Interviewer: What surface of the target does this nanobody cover?

Designer: It covers a helix and the neighbouring strands and loops of a DUF4440 domain-containing protein from Pseudomonadota. The structures, and every verdict on whether binding strengthens, weakens or holds, are computed rather than measured.

Interviewer: The target sequence is: MKVTDPKNLNKHFNELFRADDLDGMMALYESSAVLCLASGHVLNGSEQIREQMKTLLALRGELTSEHLSCVQRDDLAMLHAKWQFKGSDSAGNAIDIGGYSSKLAKKGEDGAWRYVMDLPVAFRP

The starting nanobody is: QVQLQESGGGLVQPGGSLRLSCAASGSLFIFYGMGWYRQPPGKQREWVATIYHSGSTIYADSVKGRFAISRDNAKNTVYLQMNDLKPEDTAVYYCNAWLFVLESWGQGTQVTVSS

Numbering is sequential along each chain, and mutations are always in the binder. What does p.Tyr52Phe do in CDR2?

Designer: Tyr52 rests against target Glu51. Predicted affinity rises sharply, and this mutant becomes the baseline. Phe52 keeps Glu51 and adds target Leu43, while binder Tyr37 gains a hydrogen bond to target Ser39. Without its hydroxyl, the ring probably suits this partly nonpolar patch better.

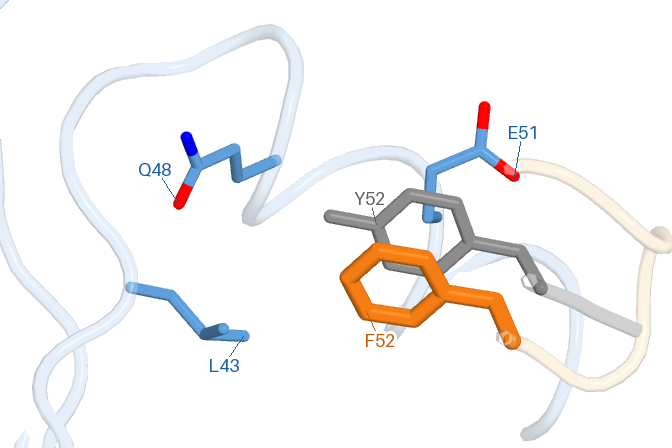
The p.Tyr52Phe site, with the old side chain gray, the new one orange, and target Leu43, Gln48 and Glu51 blue. Each close-up shows one of several predicted models, with close polar atoms joined by dashes; the text follows the consensus of the predictions, so the two can differ.

Interviewer: And p.Leu28Gly, in CDR1?

Designer: Leu28 touches target Asp89 and Ile95. Predicted affinity is essentially unchanged, so the baseline stays. Glycine only grazes Asp89, suggesting that the leucine contributes little.

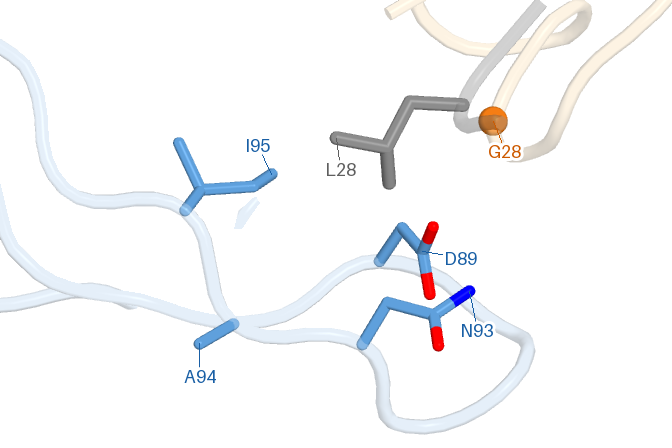
The p.Leu28Gly site beside target Asp89, Asn93 and Ile95.

Interviewer: What about p.His53Asn/p.Ser56His/p.Glu103Asp?

Designer: His53 meets target Thr55 and Ala58, Ser56 meets Glu51, and Glu103 touches Ala38 and hydrogen-bonds to the Ser39 backbone. The mutant is inferior by the score. Asn53 bonds to Thr55 and His56 keeps Glu51, but Asp103 loses the backbone bond. Its shorter reach may be responsible, though that mutation is not isolated.

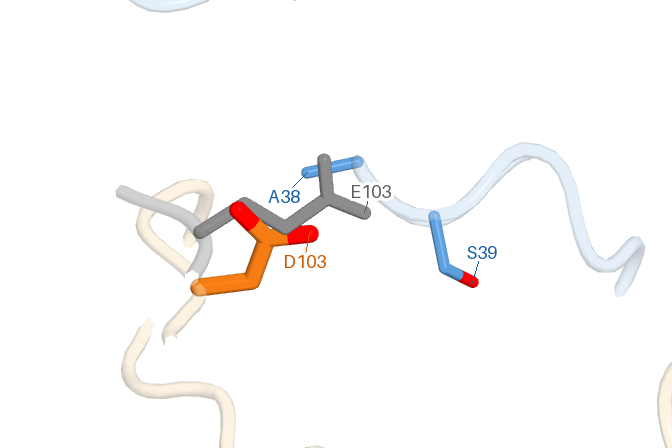
The p.Glu103Asp site with target Ala38 and Ser39.

Interviewer: How does p.Phe31Leu/p.Asn96His/p.Leu99Asp/p.Leu102Phe fare?

Designer: Phe31 lies against target Ala58, Leu59 and Asp89. In CDR3, Asn96 grazes target Ser39, Leu99 touches Leu59 and Ile95, and Leu102 touches Ile95 and Ile97. Predicted affinity falls. The binder shifts, with Leu31 on target Leu59 and Ile95, His96 on His41 and Phe102 on Ile97, while Asp99 makes little contact. A charge replacing leucine on a hydrophobic patch is one plausible cost.

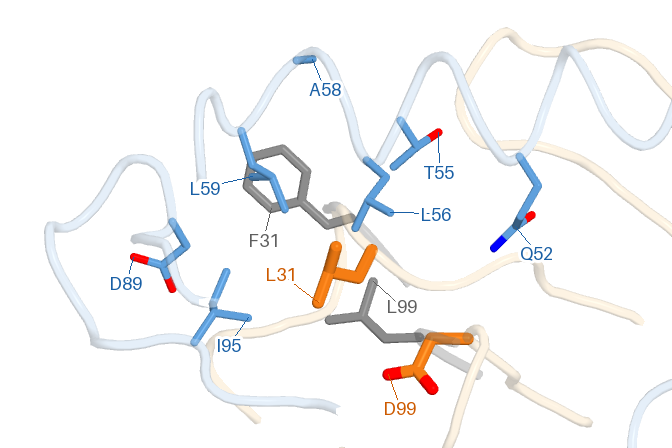
The p.Phe31Leu/p.Leu99Asp sites near target Leu59, Asp89 and Ile95.

Interviewer: What happens with p.Ser27Leu/p.Phe31Gln/p.Phe52Ala/p.Trp98His?

Designer: Ser27 touches target Asn93, Phe31 spans Ala58, Leu59 and Asp89, and Phe52 covers Leu43 and Glu51. Trp98 rests on target Leu37 and hydrogen-bonds to Gln52. This mutant is far inferior by the score. It cannot be placed reliably, so no contacts explain the result, though removing several large aromatic side chains could be costly.

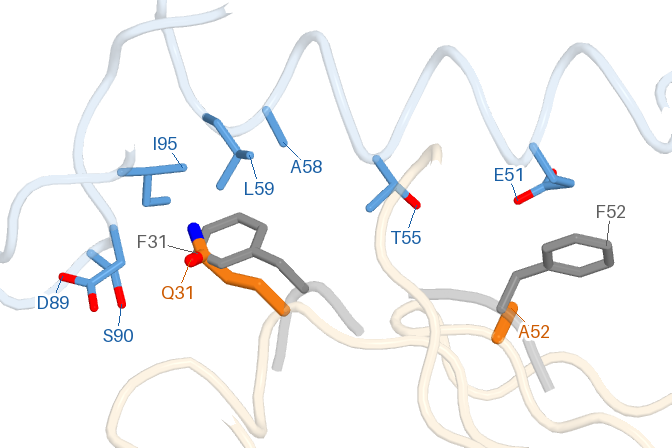
The p.Phe31Gln/p.Phe52Ala sites with target Glu51, Leu59 and Asp89.

Interviewer: And p.Leu28Arg/p.Phe31Gly/p.Phe100Tyr?

Designer: Leu28 and Phe31 both touch target Asp89, while Phe100 sits among target Gln52, Thr55, Leu56, Leu59 and Ile97. Predicted affinity falls steeply. Arg28 bonds to the target's Ala94 backbone and Tyr100 reaches Trp83 and Pro120, but Gly31 hardly makes contact. Emptying position 31 or burying the new hydroxyl might explain it.

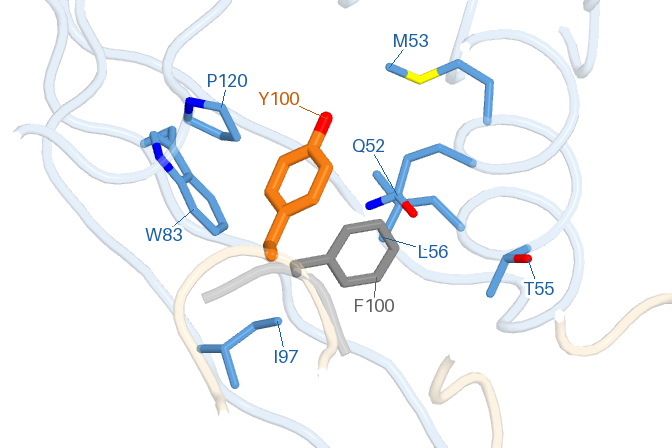
The p.Phe100Tyr site among target Gln52, Leu56, Trp83 and Pro120.

Interviewer: What of p.Phe52Val/p.His53Tyr/p.Ser54Tyr/p.Trp98Asn?

Designer: Phe52 and His53 lie along the target helix, where Ser54 hydrogen-bonds to Glu51 and Trp98 to Gln52. By the score, the mutant is far inferior. Its placement is too uncertain to read contacts from. The other unplaced mutant also loses Phe52 and Trp98, hinting that one or both help seat the binder.

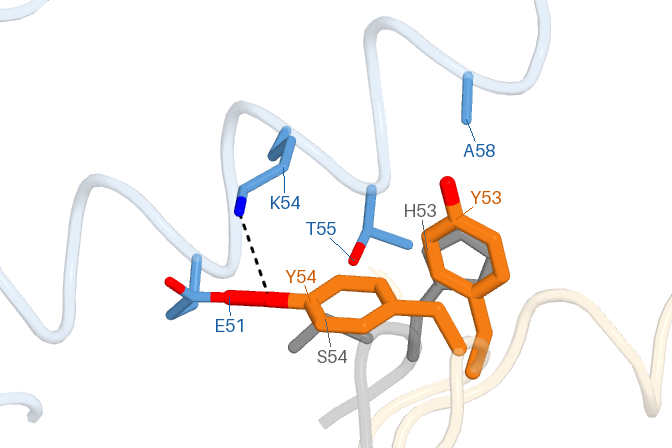
The p.His53Tyr/p.Ser54Tyr sites beside target Glu51, Lys54, Thr55 and Ala58.

Interviewer: How about p.Leu28Val/p.Phe52Tyr/p.Asn96Thr?

Designer: Leu28 meets target Asp89 and Ile95, Phe52 meets Leu43 and Glu51, and Asn96 skims Ser39. There is a large fall in predicted affinity. Val28 keeps Asp89, Thr96 has no stable partner, and Tyr52 hydrogen-bonds to target Gln48 but leaves Leu43. Given the earlier single mutation, the restored hydroxyl is the likely cause, despite its new bond.

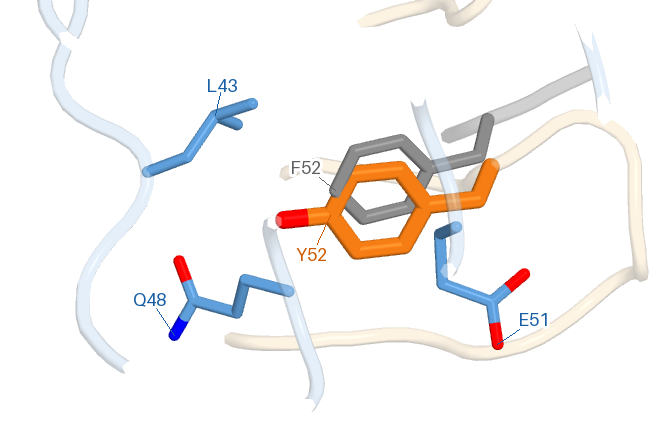
The p.Phe52Tyr site with target Leu43, Gln48 and Glu51.

Interviewer: What does p.Leu28Ile/p.Phe31Leu/p.Phe52Trp/p.Ser56Lys give?

Designer: Leu28 and Phe31 share target Asp89, and Phe52 and Ser56 share Glu51. The result is far inferior by the score. Ile28 and Lys56 keep those partners, and Trp52 adds target Gln48 and a bond to Gln52, but Leu31 only brushes the helix. Looser packing at 31 or excess bulk at 52 may be the trouble.

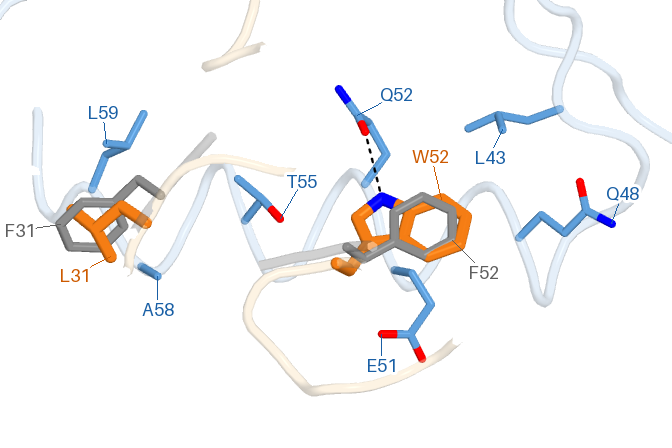
The p.Phe31Leu/p.Phe52Trp sites near target Leu43, Glu51, Gln52 and Leu59.

Interviewer: And p.Phe31Tyr alone?

Designer: Phe31 contacts target Ala58, Leu59 and Asp89. Predicted affinity holds about level, and the baseline keeps phenylalanine. Tyrosine makes the same contacts, so this position apparently accommodates a hydroxyl without profiting from it.

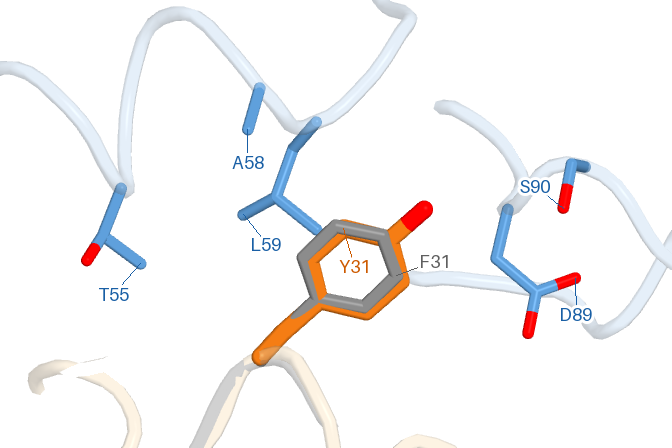
The p.Phe31Tyr site beside target Ala58, Leu59 and Asp89.

Interviewer: What about p.Leu28Ser/p.Phe31Asp/p.His53Pro?

Designer: Leu28 touches target Asp89 and Ile95, Phe31 bridges the helix and Asp89, and His53 touches Thr55 and Ala58. This mutant is superior by the score and becomes the baseline. Ser28 hydrogen-bonds to target Ser90, Asp31 bonds to its side chain and backbone, and Pro53 keeps Thr55. These polar contacts may outweigh the repulsion between Asp31 and target Asp89, although no single mutation can take the credit.

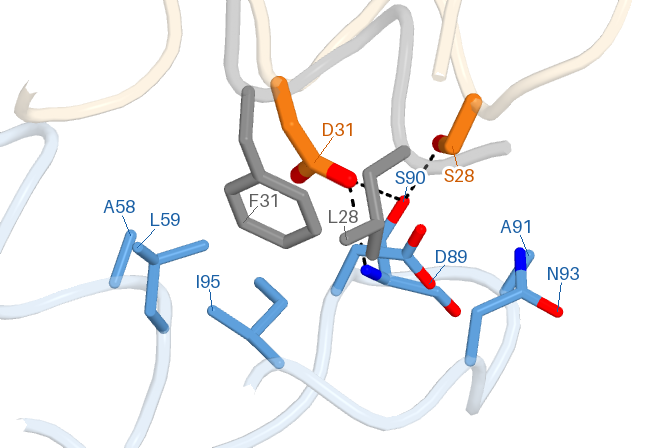
The p.Leu28Ser/p.Phe31Asp sites with target Leu59, Asp89 and Ser90.

Interviewer: How does p.Gly33Ser/p.Ile58Phe/p.Asn96Thr/p.Phe100Trp compare with that?

Designer: Gly33 has no stable contact, Ile58 touches target Gln48, and Asn96 skims Ser39. Phe100 now lies among target Leu56, Trp83, Phe85 and Ile97. Predicted affinity rises, and all four mutations enter the baseline. Phe58 spreads over target Glu47, Gln48 and Glu51. Trp100 touches Gln52, Met53 and Leu56, and its backbone bonds to Gln52. Ser33 and Thr96 make little or no contact. Broader coverage of the helix is a possible reason.

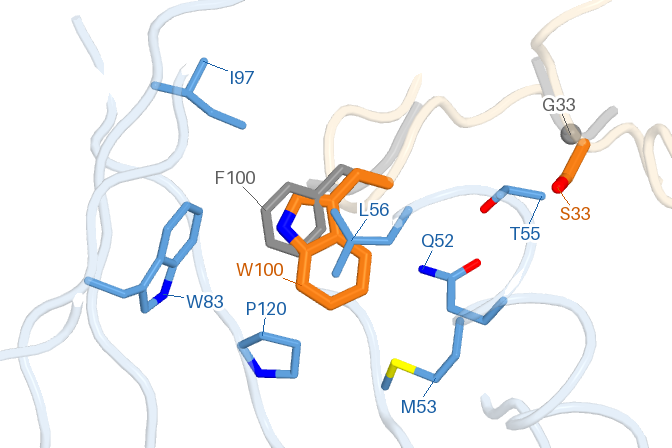
The p.Gly33Ser/p.Phe100Trp sites near target Gln52, Met53, Thr55 and Leu56.

Interviewer: What does p.Trp100Ala do?

Designer: Trp100 lies against target Gln52, Met53 and Leu56. The mutant is about equal by the score, and the baseline stands. Ala100 loses that packing but keeps the backbone bond to Gln52, while binder Val101 gains target Ala122 and binder Trp105 bonds to Ser39. The large ring seems dispensable.

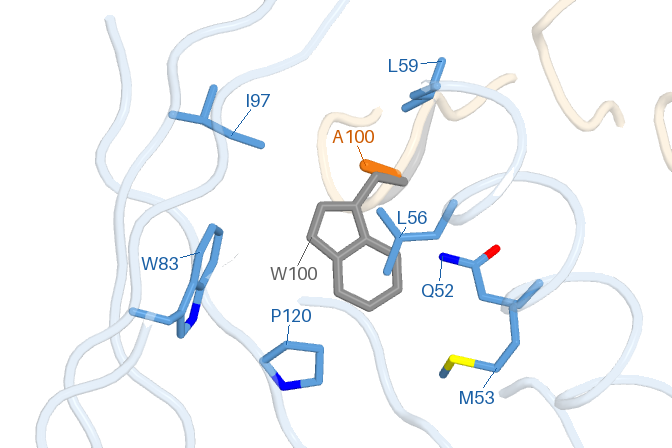
The p.Trp100Ala site with target Gln52, Met53 and Leu56.

Interviewer: And p.Ile30Phe/p.Asp31Trp/p.Phe52Asp?

Designer: Ile30 touches target Ser90, Asp31 bonds to it, and Phe52 now covers Gln48 and Glu51. Predicted affinity falls a long way. Phe30 loses contact, Trp31 packs against the helix and loop without the Ser90 bonds, and Asp52 brings a negative charge close to target Glu51. Repulsion and lost hydrogen bonds could both contribute.

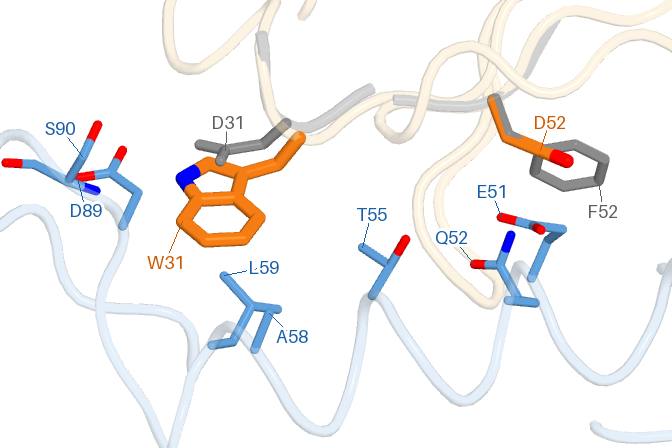
The p.Asp31Trp/p.Phe52Asp sites beside target Glu51, Asp89 and Ser90.

Interviewer: What comes of p.Ile30Ser/p.Pro53Ser/p.Trp98Ile/p.Trp100Pro?

Designer: Ile30 meets target Ser90, Pro53 meets Thr55, and Trp100 lies on the helix. Trp98 covers target Leu37 and His41 and bonds to Gln52. The mutant is inferior by the score. Ser30 only grazes Ser90, Ser53 bonds to Thr55, and Pro100 retains the backbone bond. Ile98 still packs but has no side-chain donor for Gln52, which may account for part of the loss.

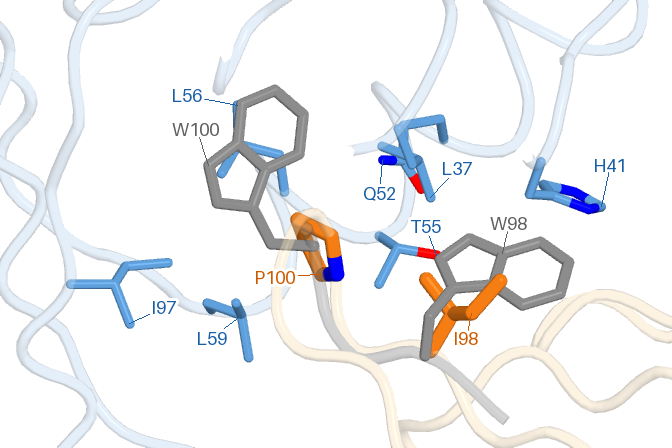
The p.Trp98Ile/p.Trp100Pro sites with target Leu37, His41, Gln52 and Leu56.

Interviewer: How about p.Phe52Gly/p.Trp100His/p.Glu103Thr?

Designer: Phe52 and Trp100 rest on the helix, while Glu103 bonds to the backbone of target Ala38 and Ser39. Predicted affinity falls markedly. Gly52 scarcely reaches Glu51, His100 remains well surrounded, and Thr103 bonds to Ser39 but loses the backbone bonds. Since position 100 tolerates alanine, the other two mutations are the likelier causes.

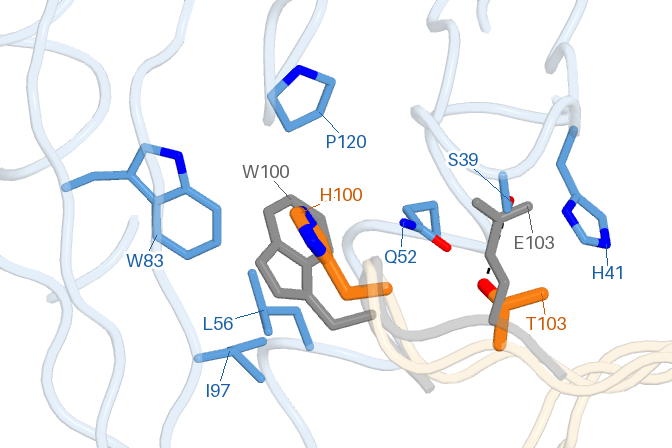
The p.Trp100His/p.Glu103Thr sites near target Ser39, His41, Gln52 and Trp83.

Interviewer: And p.Ser28Ala/p.Asp31Gly/p.Pro53Ala?

Designer: Ser28 touches target Asp89, Asp31 bonds to Ser90, and Pro53 rests on Thr55. By the score, this mutant is inferior. All three smaller residues merely brush the target, and losing the Ser90 bonds probably matters.

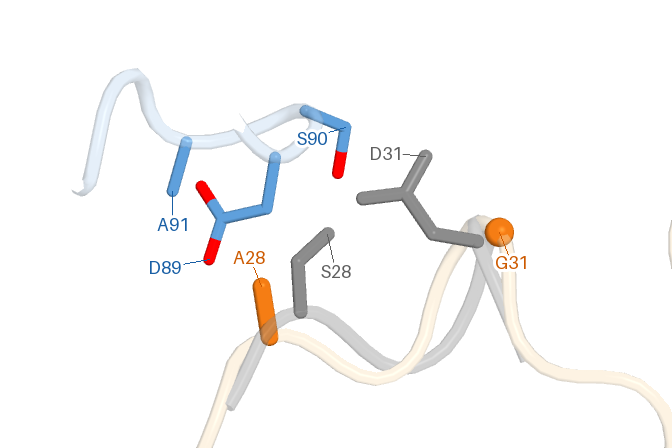
The p.Ser28Ala/p.Asp31Gly sites with target Asp89, Ser90 and Ala91.

Interviewer: Which design is best overall?

Designer: The baseline carrying p.Leu28Ser/p.Phe31Asp/p.Gly33Ser/p.Tyr52Phe/p.His53Pro/p.Ile58Phe/p.Asn96Thr/p.Phe100Trp. It is far superior to the start by the score, and its interface is predicted with confidence.

Its sequence is: QVQLQESGGGLVQPGGSLRLSCAASGSSFIDYSMGWYRQPPGKQREWVATIFPSGSTFYADSVKGRFAISRDNAKNTVYLQMNDLKPEDTAVYYCTAWLWVLESWGQGTQVTVSS

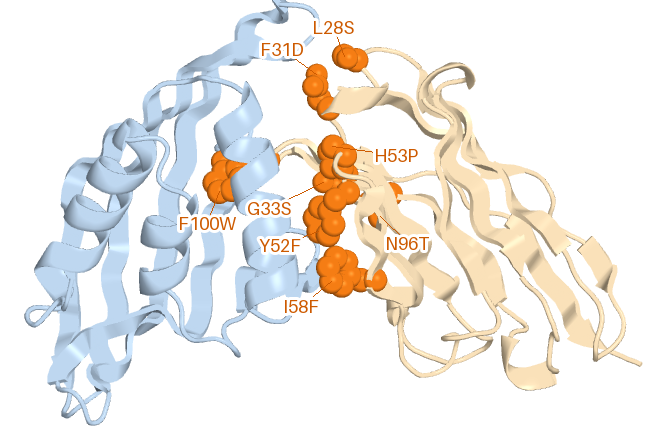
The final complex, with the target pale blue, the binder pale orange, and side chains that differ from the start as orange spheres.

Interviewer: So what does this target want from a binder?

Designer: Most clearly, the predictions favor phenylalanine at binder position 52, against the helix at target Gln48 and Glu51. On less direct evidence from combined mutations, they favor Phe58 beside it, tryptophan at 98 to cover target Leu37 and bond to Gln52, and a hydrophobic residue at 99 facing Leu59. The target's loops seem to suit polar partners, with binder Asp31 bonding to Ser90 and Glu103 long enough to reach the Ala38 and Ser39 backbone. Large side chains at binder positions 28 and 100 appear optional.

The predictions argue against a hydroxyl on the ring at 52, and every mutant with a small, acidic or bulkier residue there also fares badly. Glycine or leucine at 31, an acid at 99 and shorter side chains at 98 or 103 look best avoided too, though each appears only alongside other mutations.